The target was NimA from Halobacterium, a nitroimidazole reductase of the pyridoxamine 5'-phosphate oxidase superfamily.

Target sequence: MSHTRGVHLDAEERDAFLGAGGTGVVSFADASGPPHSIPVSYGYDDDTESFFFRLAYHADTEKPDPEDAAVSFVVYGETDEGWRSVVAKGDLESTDEDAVSTSALEALRRVDIPLVDVFERAPVETDFEFFRLQPTEFTGRKEAPPDE

Starting minibinder: QSQYEILFREVSAGYGGAEPEEVLARLRQRLRDLDRELEANRGKDPEYEAYLKAEMNQTQNEIYYTRIVIRKRQ

A model of the two together, with the target as the first chain:
């Protein structure tokens, strides 16, 4: 049985794994059924420890409005040193609010939100919003060494 | 001075200082044109595809800055 330190990433390892951006899954609660999980591209700014998403989230009936929604965000992948995962939880914030927009707009210039065709993305004719996640829970994990 | 006004001023300079509503319309057309060009060139030239994707990302950012200015000036 490994102890907690043997499976957790420290902040530097976590930030290195996340990079300036990548892909992951954001999940929204749904009181009437299973949660809504959406594969997305993200940007990550290690200065502010914040994630950024480009979402065209205009729910007609089924998906929650992402504004102020509580979410869980997961990034995972294989590295040369084994598998890594990060889980971040918090509330999505629109970047167009005055208190958020200045720092968010500056961070948007630093991050790299990849354009990934296989993910569900809005058609070019649909408006989108940028959302920030400043995690209130932010944990990383790595594979335990073998036979430990 | 608001950061979104500063960013919009940078965008509008590329469009002759046009008003935000005109800039937005032109940016949306540019995004459609970039998307069409990307689709026509998939799998042909990785450097050109990367260039088009970067231009699309930048155009999306500029659309967002312009929409914020329109909303905030109302």
């Amino acid at each position: 049985m490994s102890h907690t330190r043997g499976v957790h990433l420290d902040a530097e390892e976590r930030d290195a794994f996340l990079g300036a951006g990548g892909t992951g899954v954001v999940s929204f609660a749904d009181a009437s059924g299973p949660p809504h999980s959406i594969p997305v591209s993200y940007g990550y700014d290690d200065d502010t420890e914040s994630f950024f998403f480009r979402l065209a989230y205009h729910a007609d009936t089924e998906k929650p409005d992402p504004e102020d929604a509580a979410v869980s965000f997961v990034v995972y992948g294989e590295t040369d040193e084994g598998w890594r995962s990060v889980v971040a939880k918090g509330d999505l914030e629109s970047t167009d609010e005055d208190a958020v927009s200045t720092s968010a707009l500056e961070a948007l210039r630093r991050v790299d939100i990849p354009l990934v065709d296989v993910f569900e993305r809005a058609p070019v004719e649909t408006d989108f919003e940028f959302f920030r996640l400043q995690p209130t829970e932010f944990t990383g994990r790595k594979e335990a060494p073998p036979d430990e | 001075q608001s950061q979104y006004e500063i960013l919009f001023r940078e965008v509008s300079a590329g469009y002759g200082g046009a008003e935000p509503e005109e800039v937005l319309a032109r940016l949306r057309q540019r995004l459609r044109d970039l998307d069409r060009e990307l689709e026509a060139n998939r799998g042909k030239d990785p450097e050109y595809e990367a260039y088009l994707k970067a231009e699309m990302n930048q155009t999306q950012n500029e659309i967002y800055y312009t929409r914020i200015v329109i909303r905030k000036r109302q």

Every structure and every effect on binding described here came from computation, not experiment.

## Candidate 1: Gln3Thr

After Gln3Thr, the binder was predicted to bind as before. In its first helix, glutamine had rested against the target's Thr102, whereas the shorter threonine only grazed Thr102, Leu105 and Glu106. The starting design remained the baseline.

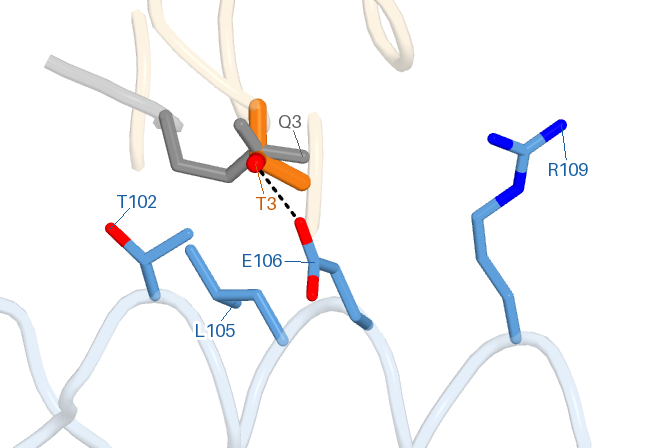
Gln3Thr is shown with the old side chain in gray, the new one in orange, and target residues Thr102, Leu105, Glu106 and Arg109 in blue. Only one of the repeated predictions is pictured each time, with dashes for its possible hydrogen bonds; the description keeps to bonds found in a majority of the models.

## Candidate 2: Tyr65Trp

The predicted outcome of Tyr65Trp, in the third helix, was no real change in binding. Tyrosine had leaned on the target's Leu105, while the bulkier tryptophan found no steady partner. New packing of binder Tyr4 against target Asp96 may have compensated. Tyrosine stayed.

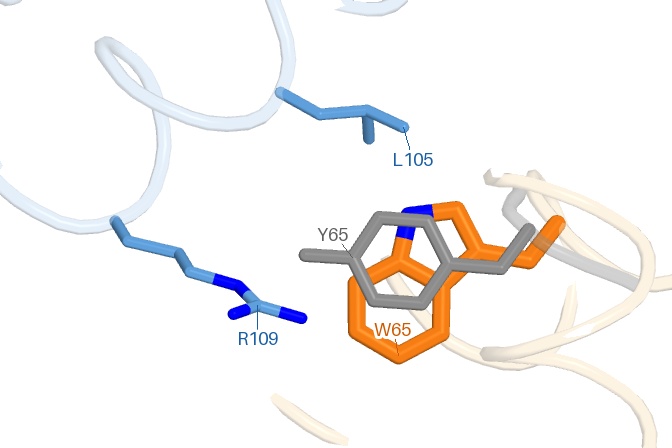
Tyr65Trp appears beside the target's Leu105 and Arg109.

## Candidate 3: Leu38Met

With Leu38Met, recognition of the target was expected to continue unaltered. Neither side chain at this second-helix position made lasting contact with the target, so exchanging one hydrophobic residue for another probably had little to influence. It was not kept.

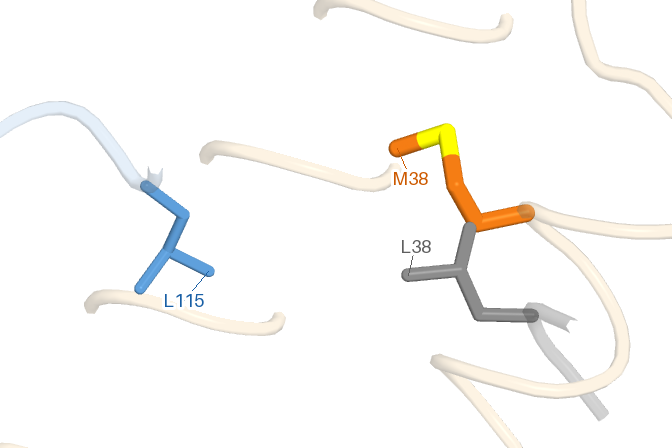
Leu38Met is drawn with the target's Leu115.

## Candidate 4: Gln3Arg

Under Gln3Arg, the modelled affinity hardly moved. Arginine lay against the target's Thr102 just as glutamine had, and its positive charge found no salt bridge with nearby Glu106. The baseline stood.

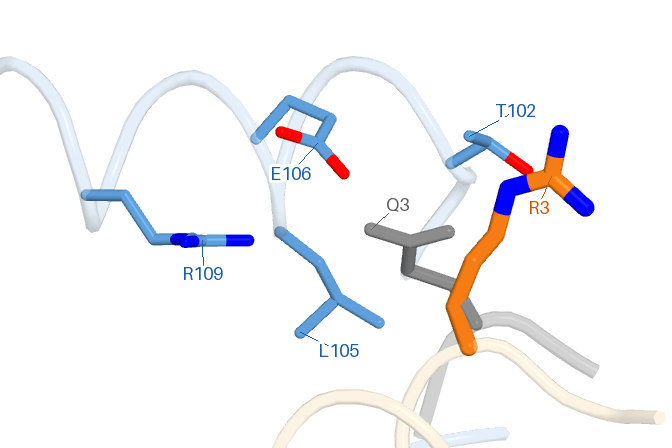
Gln3Arg is shown near the target's Thr102 and Glu106.

## Candidate 5: Lys72Leu

After Lys72Leu, predicted binding was much the same. Near the end of the third helix, lysine had formed a hydrogen bond to the backbone of target Asp96 and a salt bridge with Asp98. Leucine gave up both, although binder Asn57 gained a hydrogen bond to target Arg54. The lysine seemed dispensable, but it stayed.

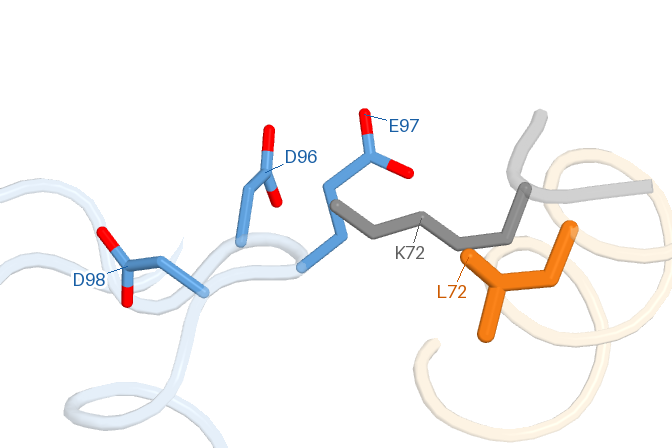
Lys72Leu appears with the target's Asp96, Glu97 and Asp98.

## Candidate 6: Tyr64Ile

The computed outcome of Tyr64Ile was a gain in binding. From the third helix, tyrosine had hydrogen-bonded to the target's Thr95 and the backbone of Asp96, while lying against Glu129 and Phe130. Isoleucine settled instead against Arg54, Phe128 and Phe130.

Its neighbors changed partners too. Binder Asn57 and Asn61 took over from Gln60 in hydrogen-bonding to target Arg54, and Asn57 also met target Leu115. A compact, branched hydrocarbon probably suited the phenylalanine rings and let the helix seat better, outweighing tyrosine's lost hydrogen bonds. This candidate became the baseline.

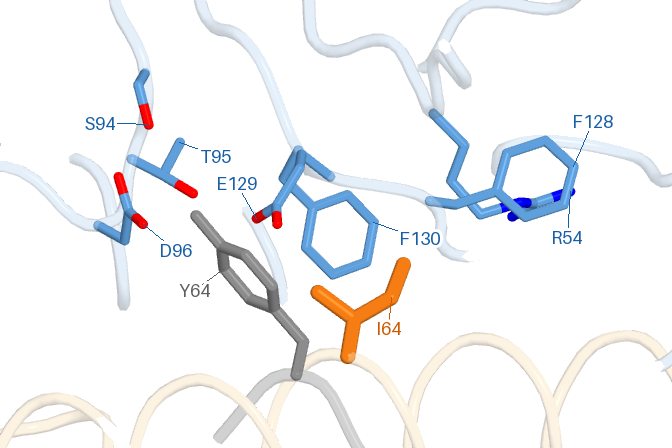
Tyr64Ile is shown among the target's Arg54, Thr95, Asp96, Phe128 and Phe130.

## Candidate 7: Lys53Arg

With Lys53Arg, recognition was predicted to stay level. This third-helix lysine only brushed the target's Asp117, and arginine turned that into a salt bridge. Such pairs often repay little more than the cost of shedding water, which may explain the result. The mutation was dropped.

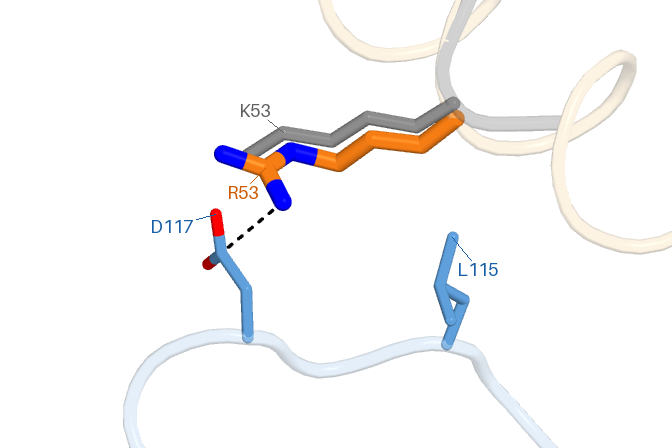
Lys53Arg is drawn beside the target's Leu115 and Asp117.

## Candidate 8: Ile6Leu

Under Ile6Leu, the computed affinity held steady. Isoleucine in the first helix had just skimmed the target's Arg109, and leucine had no stable contact. The position looked peripheral, and isoleucine remained.

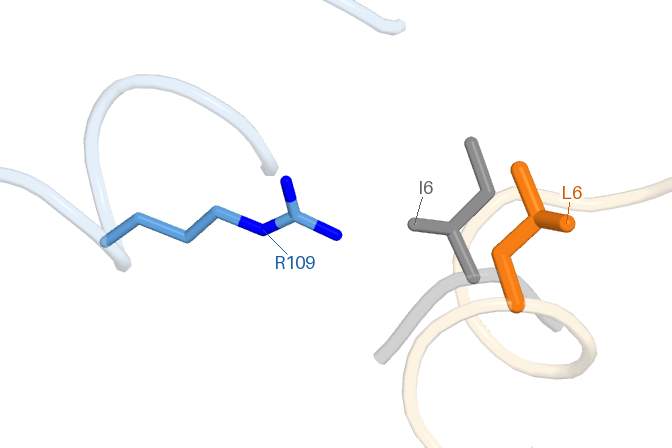
Ile6Leu appears near the target's Arg109.

## Candidate 9: Ile68Asn

After Ile68Asn, the binder was predicted to bind more tightly. Isoleucine had pressed a nonpolar side chain from the third helix against the target's Asp96, whereas asparagine donated a hydrogen bond to Glu129. A small amide plausibly suited this acidic patch better.

Elsewhere, binder Tyr4 gained packing against target Phe130, while some contacts lapsed, including the salt bridge from binder Arg32 to target Glu125. The benefit therefore may not have been purely local. Asn68 joined Ile64 in the baseline.

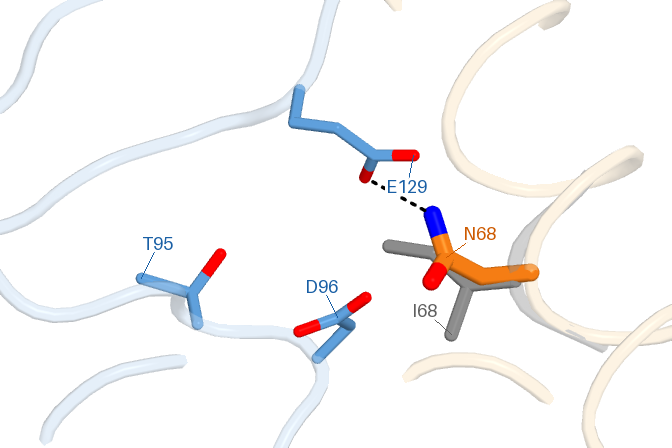
Ile68Asn is shown with the target's Thr95, Asp96 and Glu129.

## Candidate 10: Arg67Tyr

The predicted outcome of Arg67Tyr was a large loss of binding. This third-helix arginine had formed salt bridges with the target's Asp127 and Glu129 and a hydrogen bond to the backbone of Phe128. Tyrosine still touched Asp127 and hydrogen-bonded to it, but a neutral ring apparently could not replace a positive charge spanning both acids. Arginine was retained.

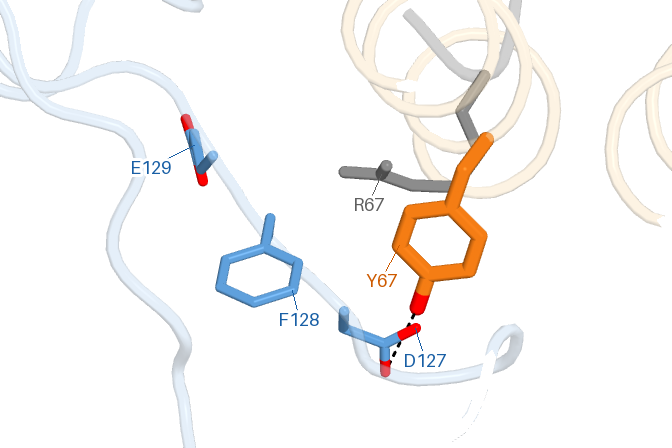
Arg67Tyr is drawn against the target's Asp127, Phe128 and Glu129.

## Candidate 11: Leu7Trp

With Leu7Trp, recognition was expected to carry on much as before. Leucine in the first helix had rested on the target's Arg109, and tryptophan spread onto Leu105 and Leu108 as well. The contacts did not explain why this wider footprint brought no gain. Leucine stayed.

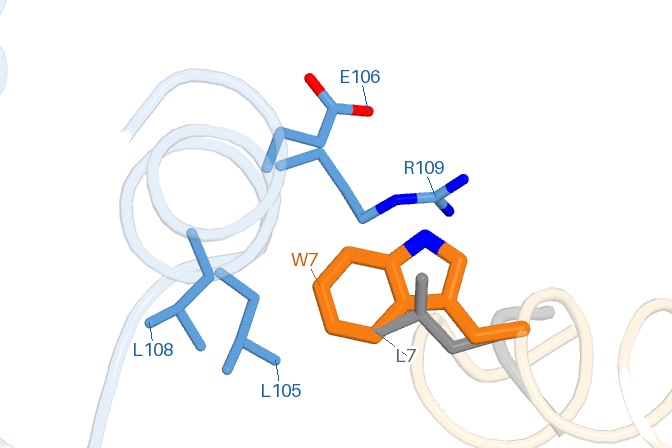
Leu7Trp appears alongside the target's Leu105, Leu108 and Arg109.

## Candidate 12: Gln60Thr

Under Gln60Thr, the modelled affinity moved upward. Both residues sat against the target's Phe128 from the third helix, so the contacts alone offered no explanation. Glutamine had already lost its hydrogen bond to target Arg54 when Ile64 arrived, and perhaps the shorter, less flexible threonine supplied the remaining packing at lower cost. Thr60 was carried into the baseline.

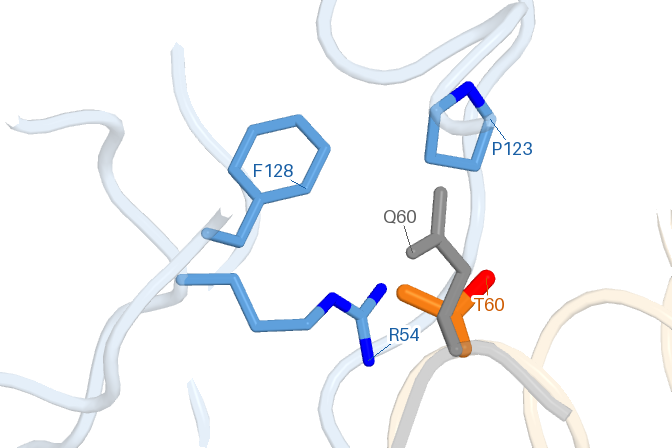
Gln60Thr is shown with the target's Arg54, Pro123 and Phe128.

## Candidate 13: Asn68Gln

After Asn68Gln, the binder was expected to hold on about as well. Asparagine had touched the target's Asp96 and hydrogen-bonded to Glu129, while the longer amide only grazed them. Salt bridges from binder Arg67 to target Glu129 and from binder Lys72 to target Asp98 also disappeared. The contacts left this tolerance unexplained, and asparagine stayed.

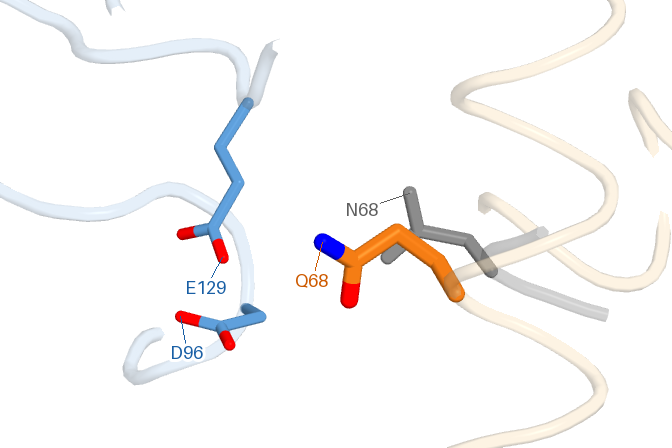
Asn68Gln is drawn near the target's Asp96 and Glu129.

## Candidate 14: Gln3Thr

On the current baseline, the computed outcome of Gln3Thr was again no real change in binding. This time both side chains lay against the target's Leu105. Binder Met56 lost its packing with target Leu115, and binder Arg71 its salt bridge with target Asp96, at no evident cost. Glutamine remained.

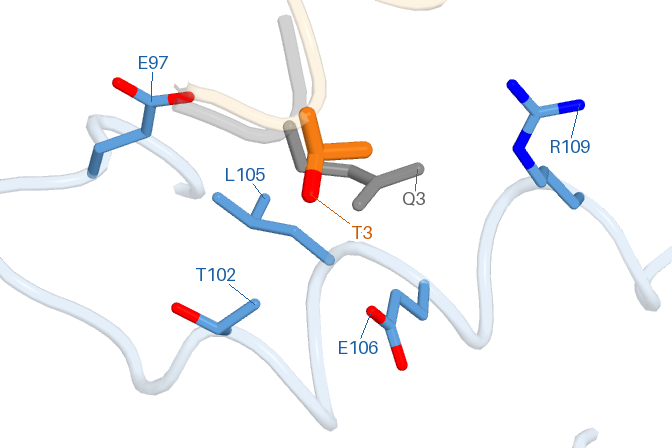
Gln3Thr appears with the target's Thr102, Leu105 and Glu106.

## Candidate 15: Ile64Ala

With Ile64Ala, recognition was predicted to deteriorate sharply. Isoleucine had covered the target's Arg54, Phe128 and Phe130, but alanine reached only Phe130. Binder Thr60 picked up contact with target Arg54, while binder Asn68 lost its hydrogen bond to target Glu129.

Set beside Tyr64Ile, this suggested that simply being smaller than tyrosine was not enough: the site needed sufficient hydrophobic bulk to fill it. Isoleucine was kept.

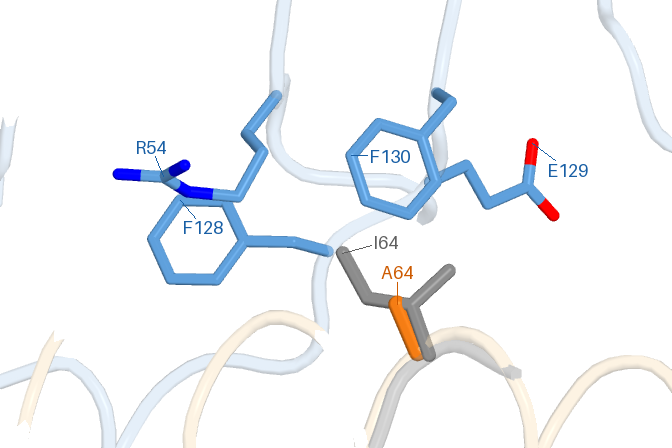
Ile64Ala is shown among the target's Arg54, Phe128, Glu129 and Phe130.

## Candidate 16: Arg67His

Under Arg67His, the predicted affinity moved steeply downward. Like tyrosine, histidine touched and hydrogen-bonded to the target's Asp127, but lost arginine's salt bridges and its bond to the Phe128 backbone. Histidine is short and mostly neutral, so both replacements pointed to a need for reach combined with positive charge. The baseline was unchanged.

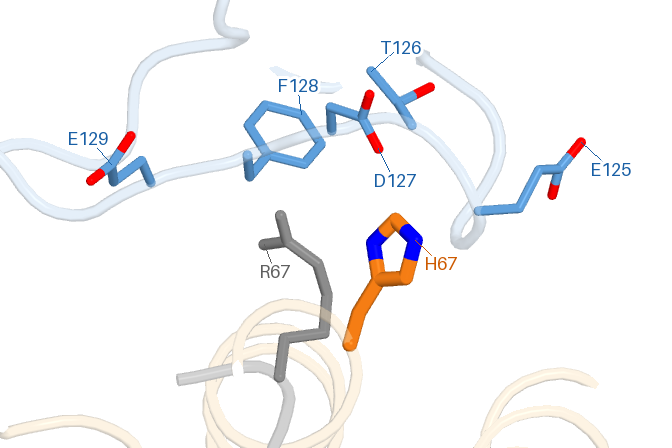
Arg67His is drawn beside the target's Asp127, Phe128 and Glu129.

## Candidate 17: Asn68Met

After Asn68Met, the binder was predicted to bind much as before. Methionine lay against the target's Glu129, replacing asparagine's hydrogen bond there and its contact with Asp96. Since glutamine and methionine both roughly matched asparagine, the earlier gain may have owed more to removing the branched isoleucine than to adding a hydrogen bond. Asparagine remained.

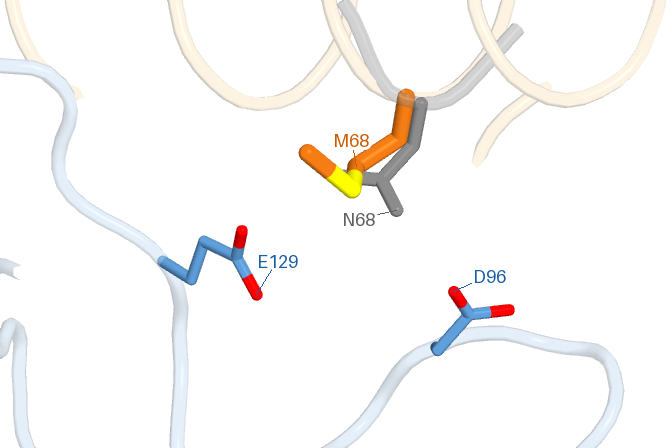
Asn68Met appears near the target's Asp96 and Glu129.

## What the predictions favored

The best design carried Gln60Thr/Tyr64Ile/Ile68Asn and was predicted to bind far better than the starting one.

Final sequence: QSQYEILFREVSAGYGGAEPEEVLARLRQRLRDLDRELEANRGKDPEYEAYLKAEMNQTTNEIIYTRNVIRKRQ

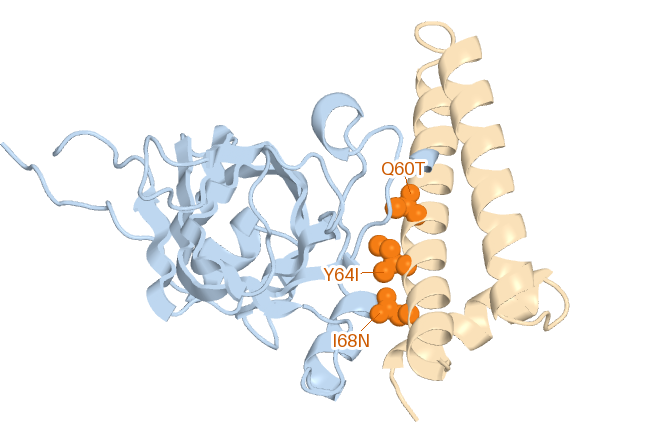
The whole final complex shows the target in pale blue, the binder in pale orange, and the mutated side chains as orange spheres.

The predictions favored an interface built on the binder's third helix. Position 64 called for a medium-sized hydrophobic side chain, here isoleucine, against the target's Arg54, Phe128 and Phe130. Position 67 called for arginine bridging the target's Asp127 and Glu129. Threonine was preferred to glutamine at 60, and asparagine to isoleucine at 68, where glutamine and methionine served about as well.

Around that core, binder Asn57 and Asn61 hydrogen-bonded to target Arg54, and binder Glu10, Arg28 and Arg71 met opposite charges, although none was tested by mutation. The changes tried at binder positions 3, 6, 7, 38, 53, 65 and 72 made little predicted difference, even when they added packing or a salt bridge. Above all, the predictions argued against underfilling position 64, returning it to a bulky tyrosine, or trading Arg67 for a neutral ring.